Student: The target is bacterial DNA primase, possibly one domain of it: MEPQVIHLDIAKMPLTDFMKALGQEHPVAADGDLRIYNSPYDSSAKGTMVINVRTNLWRDTKSGANGGIYDLAYEMTGCANKSELNRYIAGEMNALQKKQLKAEEKTEPPKPKRKMRL

The starting nanobody, numbered sequentially, is: ELQLVESGGGLVQAGGSLTVSCAASGFAMRRFYMGWSRQAPGKERELVAGINVFGSADYADTVKGRFTISRDNAKNTLYLQMNSLKPEDTAMYYCARPRGGRGLGNLEKWYWGQGTQVTVSG

This is the structural model for those sequences.
Amino acid sequence: MEPQVIHLDIAKMPLTDFMKALGQEHPVAADGDLRIYNSPYDSSAKGTMVINVRTNLWRDTKSGANGGIYDLAYEMTGCANKSELNRYIAGEMNALQKKQLKAEEKTEPPKPKRKMRL
Amino acid sequence: ELQLVESGGGLVQAGGSLTVSCAASGFAMRRFYMGWSRQAPGKERELVAGINVFGSADYADTVKGRFTISRDNAKNTLYLQMNSLKPEDTAMYYCARPRGGRGLGNLEKWYWGQGTQVTVSG
């Protein structure tokens, strides 16, 4: 039986990767399994987004909103349709990947690596 | 430092056309639902056009077929093309963005610009 390959399993995507796509490369704080971010949807809310990297769930300590990646995409978009949420998440992750490839292209000098032979 | 700055308002004759613009800063416009609202003297503010993150637009019945919302994500700019203008379209026009998905139904809590006046005579 051939395994079925799923190229993008959005439901299992780390929230921290999605936060990078939303413009927050690093948390503002970390403590154990927790990563603290500024809100990606409420520009006035600093340090209110708590992500647990073990459960891959988030909570907004200001509004009380919480959930997984689809709930965060809902907060960004107002769209409740799962197909649209998948498209949004994939689109933002694709845009991040393109940006990272461009950045590597600009800053990556040609660099032959010599390995020690024993 | 979210800012929304509207421009392009003015005086226009009934049946004429006008485009208003909104320059956004402090956020990437492509990530959010964006809208245009208006407020005429003595009336409540109303959302007349919105555009979702995928470019699908929706319109109030009173402007449908006459107004077109669009955006240029590279310029972080939102547009409203208004055709076949009527005196009833006279209002202050505001660029707007919700604070989050749960805020879509609460127009008064959105982020707003200063507005641009559109006056339709005749």

Tutor: All structures and binding changes here come from computation on predicted interfaces, not from measurement.

Student: Would Phe32Val + Gly101Tyr be worth keeping?

Tutor: No, predicted binding declines sharply. In the starting binder, Phe32 in CDR1 rests against target Tyr41 and Met76, while the backbone of Gly101 in CDR3 hydrogen-bonds to target Glu75. The candidate has no reliable pose, and this pair alone cannot show which edit is responsible.

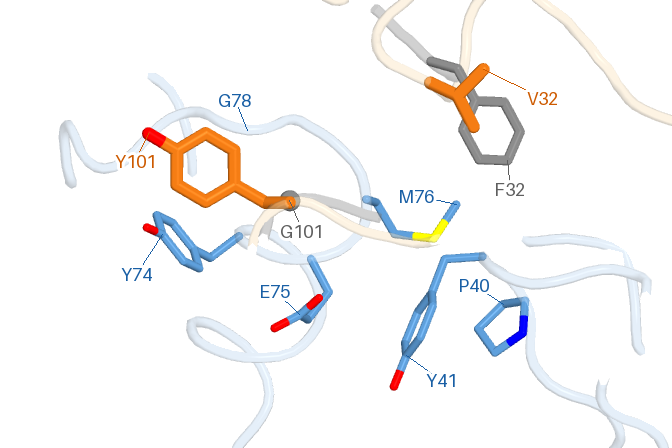
Phe32Val + Gly101Tyr near target Tyr41, Glu75 and Met76, with old side chains gray, new ones orange and target residues blue. The close-ups each come from a single predicted structure, whose polar contacts are dashed; the text follows the consensus of the predictions, so the two can differ.

Student: Does Phe54His + Arg99Gln make a better or a worse binder?

Tutor: A worse one, by prediction. Phe54 in CDR2 lies against target Glu84, Arg87 and Tyr88, and Arg99 in CDR3 forms a salt bridge with target Asp42. The new contacts are uncertain, but either a smaller, more polar ring or the lost charge could be costly.

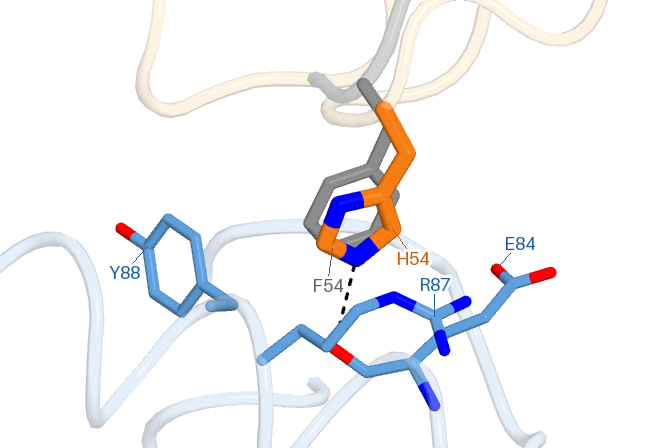
Phe54His beside target Glu84, Arg87 and Tyr88.

Student: What's the verdict on Phe32Val alone?

Tutor: Very unfavourable, with much weaker predicted binding and no dependable pose. This edit is damaging even without Gly101Tyr. Valine is probably too short to replace the ring against target Tyr41 and Met76.

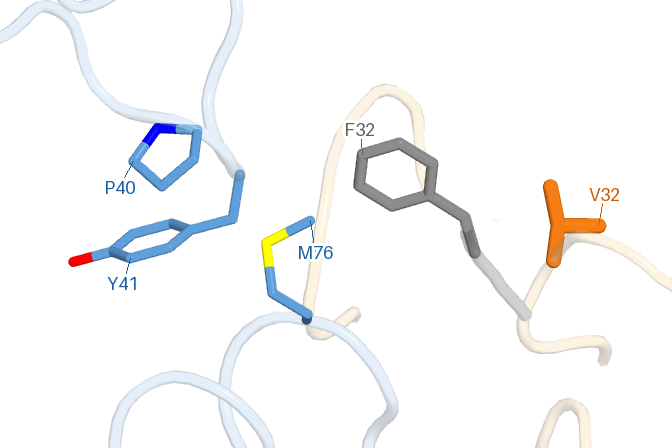
Phe32Val beside target Pro40, Tyr41 and Met76.

Student: How does Ala28Pro stack up against the current lead?

Tutor: Behind it, in the predictions. Ala28 in CDR1 has no stable target contact and the candidate cannot be placed reliably, so contacts offer no explanation. Proline may restrict the loop's shape.

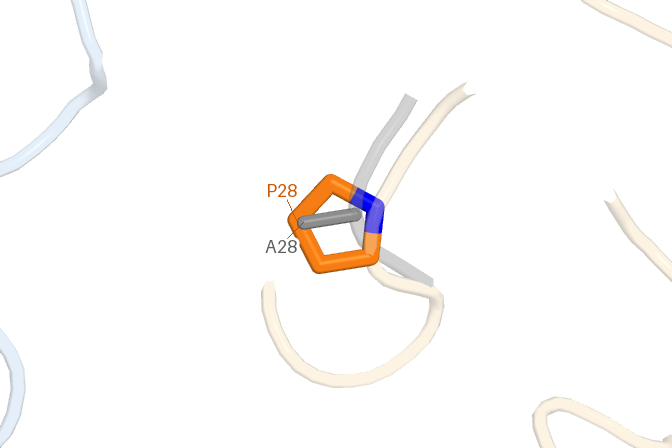
Ala28Pro, with no target residue close enough to draw.

Student: Is Gly101Arg worth synthesizing for tighter binding?

Tutor: Likely so: predicted binding improves, and it becomes the current lead. Arginine keeps the backbone-to-backbone hydrogen bond with target Glu75, adds a salt bridge to it, and lies against target Tyr74, Glu75 and Gly78. Either charge or added packing could help. Binder Arg31 also trades packing against target Met76 for Glu92.

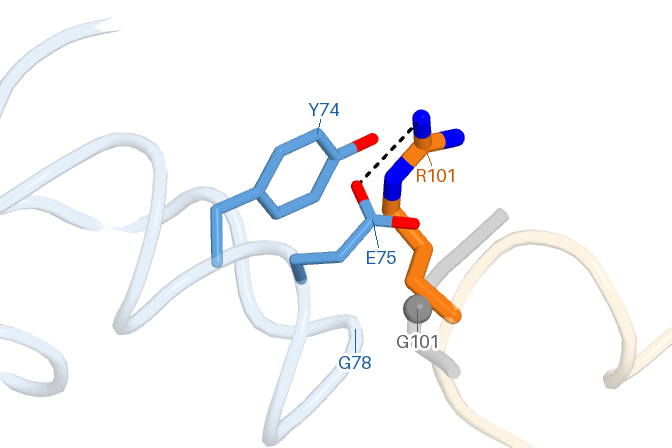
Gly101Arg beside target Tyr74, Glu75 and Gly78.

Student: Could Phe32Leu + Tyr111Lys give a tighter hold?

Tutor: No, a much looser hold is expected, with no trustworthy pose. Leucine removes the aromatic ring beside target Tyr41 and Met76. Lysine replaces a CDR3 tyrosine that hydrogen-bonds to target Asp42 and the Ser43 backbone. Either loss might matter.

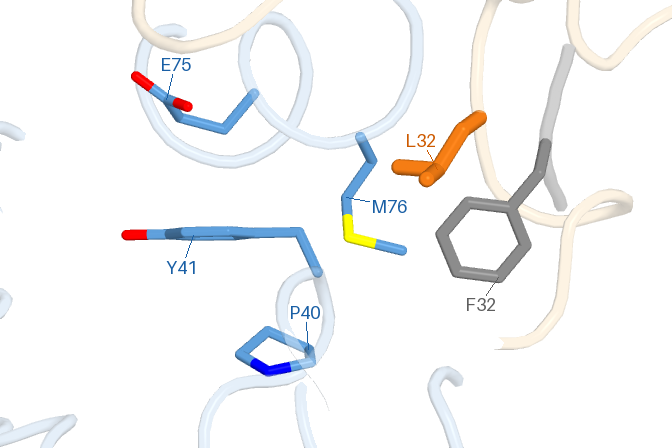
Phe32Leu beside target Tyr41 and Met76.

Student: If Asn52Asp were adopted, would it be worth keeping?

Tutor: No, computed binding falls steeply. Asn52 in CDR2 has no persistent target contact, and the candidate's placement is uncertain, so the contacts leave this unexplained.

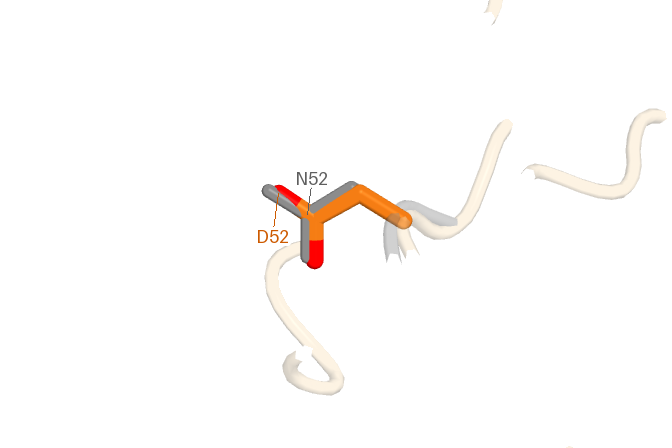
Asn52Asp laid onto the earlier design's pose, with no target residue close enough to draw.

Student: Is the binder better or worse with Arg101Ala + Gly105Asn?

Tutor: Better, by prediction, and both edits enter the current lead. Ala101 gives up the salt bridge and the contact with target Gly78, but still touches target Tyr74 and Glu75, with backbone hydrogen bonds to the latter. A positive charge therefore seems dispensable here. Asn105 in CDR3, like the glycine before it, makes no lasting contact, and neither edit can take sole credit.

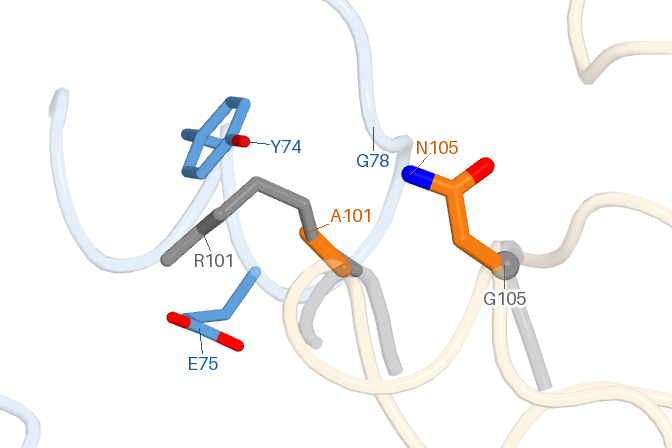
Arg101Ala + Gly105Asn with target Tyr74, Glu75 and Gly78.

Student: What's the verdict on Asn52Asp in this new background?

Tutor: Again very unfavourable for predicted binding. Neither residue steadily touches the target. An added negative charge may suit this acidic site poorly or disturb CDR2, but no contact shows that.

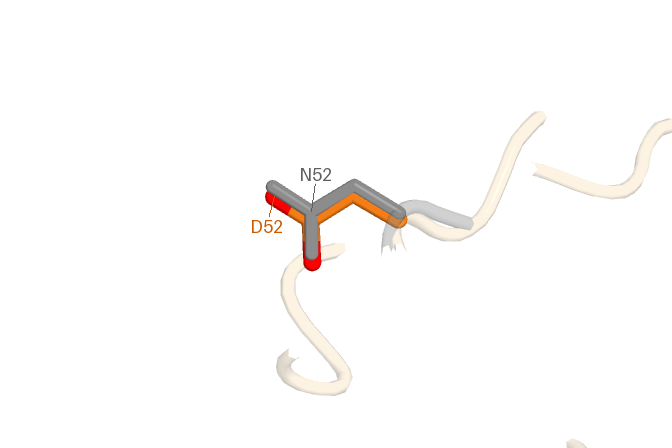
Asn52Asp, with no target residue within drawing range.

Student: How does Tyr33Pro compare with the current lead?

Tutor: Far ahead in modelled binding, so it takes over. Tyr33 in CDR1 has no consistent target contact, whereas proline sits against target Thr77. Its ring also restricts the backbone, which may steady neighbouring binder Phe32 and help explain so large a gain.

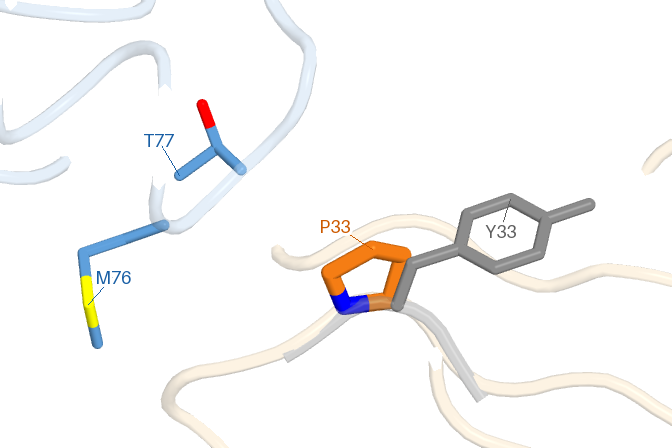
Tyr33Pro beside target Met76 and Thr77.

Student: Is Arg31Leu worth making if I want tighter binding?

Tutor: Probably not; predicted binding looks unchanged, and arginine stays. In CDR1, Arg31 hydrogen-bonds to the backbones of target Ala21 and Leu22 and forms a salt bridge with target Glu92. Leucine loses these and the pose moves, yet it keeps the packing against target Leu22 and Glu92 and the backbone hydrogen bond to target Tyr88. Those shared contacts may be what counts.

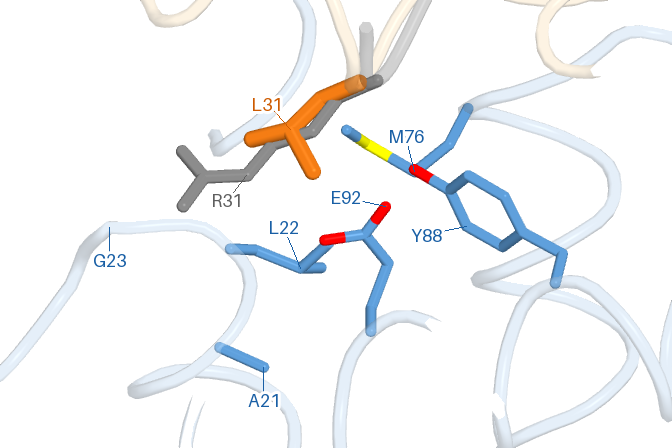
Arg31Leu among target Ala21, Leu22, Tyr88 and Glu92.

Student: Could Gly100Trp tighten the hold?

Tutor: No, the modelled hold is looser. Gly100 in CDR3 only grazes target Tyr41 and Glu75. Tryptophan presses against target Tyr41 and Asp42, but binder Arg99 and Tyr111 both lose hydrogen bonds to target Ser44. The bulk seems to cost its neighbours more than it adds.

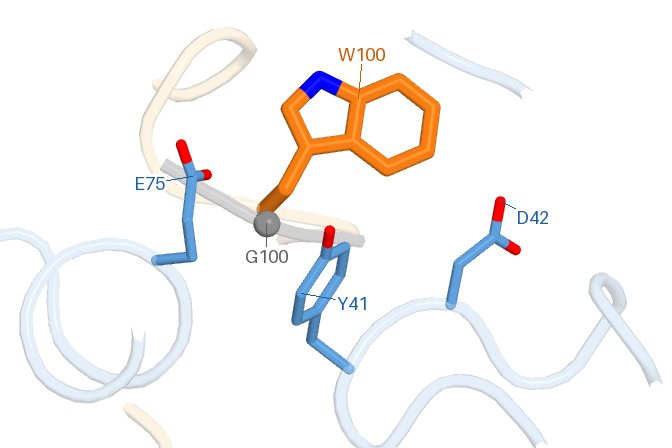
Gly100Trp beside target Tyr41, Asp42 and Glu75.

Student: Would Arg97Thr be an edit to keep?

Tutor: No, predicted binding drops greatly. Arg97 in CDR3 hydrogen-bonds to the backbone of target Tyr41, which threonine is presumably too short to reach. The binder repositions: its Leu2 leaves target Ser43, its Phe32 leaves target Tyr41, and its Ala101 loses one hydrogen bond to target Glu75. New packing between binder Arg102 and target Ser63 apparently cannot compensate.

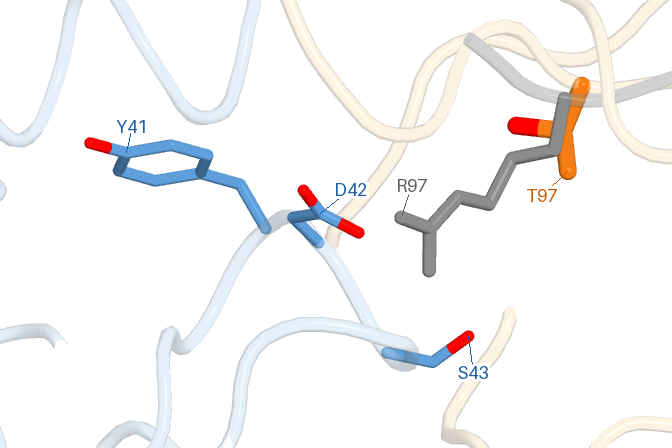
Arg97Thr near target Tyr41, Asp42 and Ser43.

Student: Does Arg30Leu leave the binder better or worse?

Tutor: Much worse, as computed. Arg30 in CDR1 forms a salt bridge with target Glu92, which leucine hardly reaches. This charge pair appears far more important than the one binder Arg31 makes with the same glutamate.

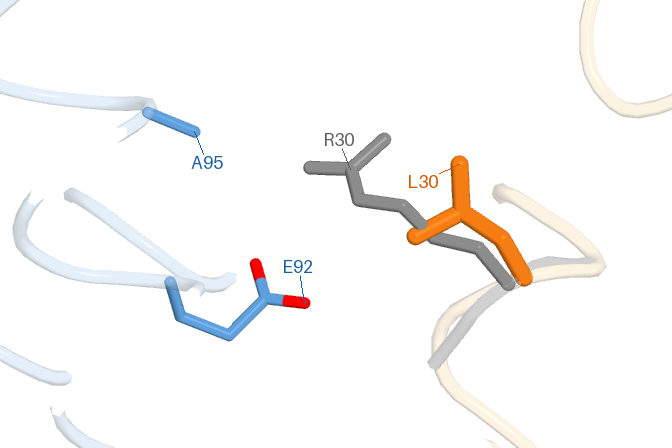
Arg30Leu near target Glu92 and Ala95.

Student: What's the verdict on Val53Ser?

Tutor: Unfavourable, with weaker predicted binding. Val53 in CDR2 nestles against target Thr77 and Tyr88. Serine keeps only the Tyr88 contact, although binder Phe54 gains one with target Cys79. A branched, nonpolar side chain probably fills this space better than a small polar one.

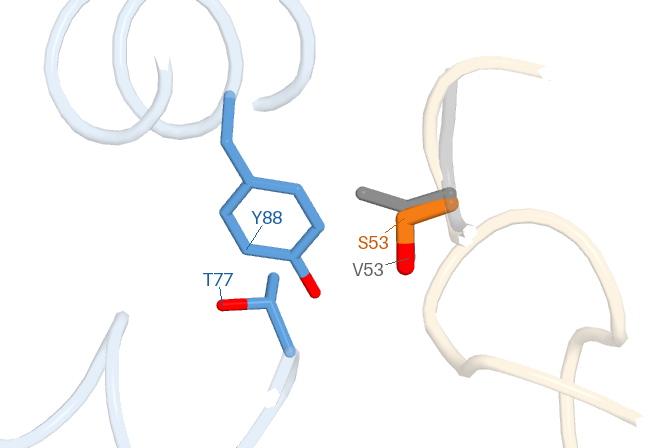
Val53Ser beside target Thr77 and Tyr88.

Student: Where does Ala101Gly stand against the current lead?

Tutor: Behind it on predicted binding. Glycine makes backbone hydrogen bonds to target Tyr74 and Glu75 but loses alanine's packing against both, and binder Arg31 stops packing against target Glu92. Since arginine also beats glycine here, having at least a methyl group against this surface seems useful.

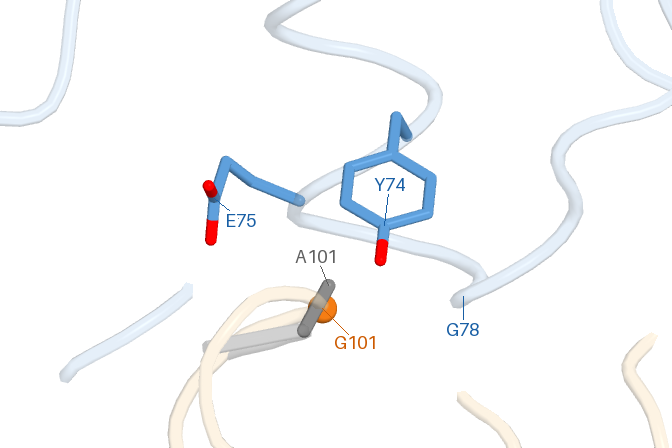
Ala101Gly beside target Tyr74, Glu75 and Gly78.

Student: Is Pro33Met + Val53Lys worth synthesizing?

Tutor: No, it is expected to bind far worse. Both replaced residues touch target Thr77, and the valine also touches target Tyr88. Longer side chains, one of them charged, may crowd that patch, but there is no credible pose to confirm this, and the two effects cannot be separated.

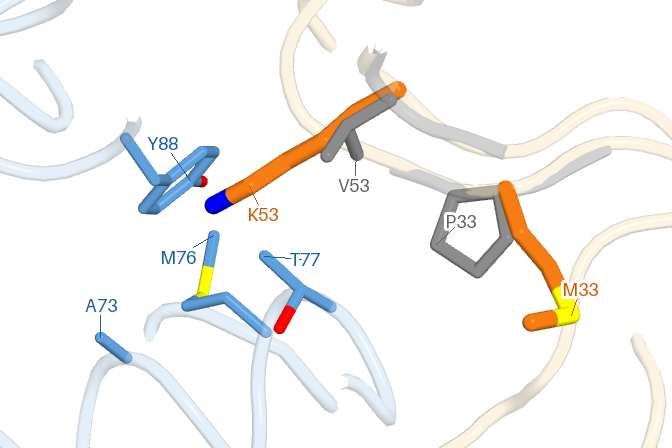
Pro33Met + Val53Lys laid onto the earlier design's pose, near target Met76, Thr77 and Tyr88.

Student: Which design comes out best overall?

Tutor: The one carrying Tyr33Pro + Gly101Ala + Gly105Asn. It is predicted to bind far better than the start, with a confidently modelled interface. Its sequence is: ELQLVESGGGLVQAGGSLTVSCAASGFAMRRFPMGWSRQAPGKERELVAGINVFGSADYADTVKGRFTISRDNAKNTLYLQMNSLKPEDTAMYYCARPRGARGLNNLEKWYWGQGTQVTVSG

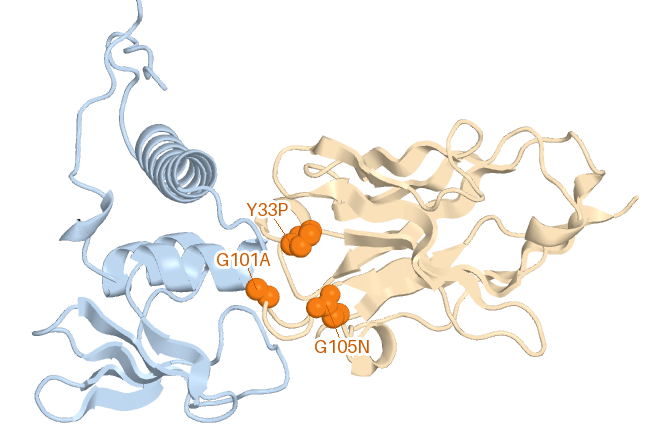
The final complex, with the target pale blue, the binder pale orange and side chains that differ from the start as orange spheres.

Student: What does this target want from a binder?

Tutor: The predictions favour two binder arginines: Arg30 paired with target Glu92, and Arg97 reaching the backbone of target Tyr41. They also favour close packing, with the binder's aromatic Phe32 against target Tyr41 and Met76, its compact Pro33 and Val53 against target Thr77, and its Ala101 against target Tyr74 and Glu75. Binder Phe54 against target Tyr88, and binder Arg99 and Tyr111 bonding to target Asp42, look worth retaining, though each is changed only in a paired edit. Binder position 31 tolerates leucine.

On the binder, the predictions argue against aspartate at 52, proline at 28, tryptophan at 100, glycine at 101, and shrinking the side chains at 30, 32, 53 or 97.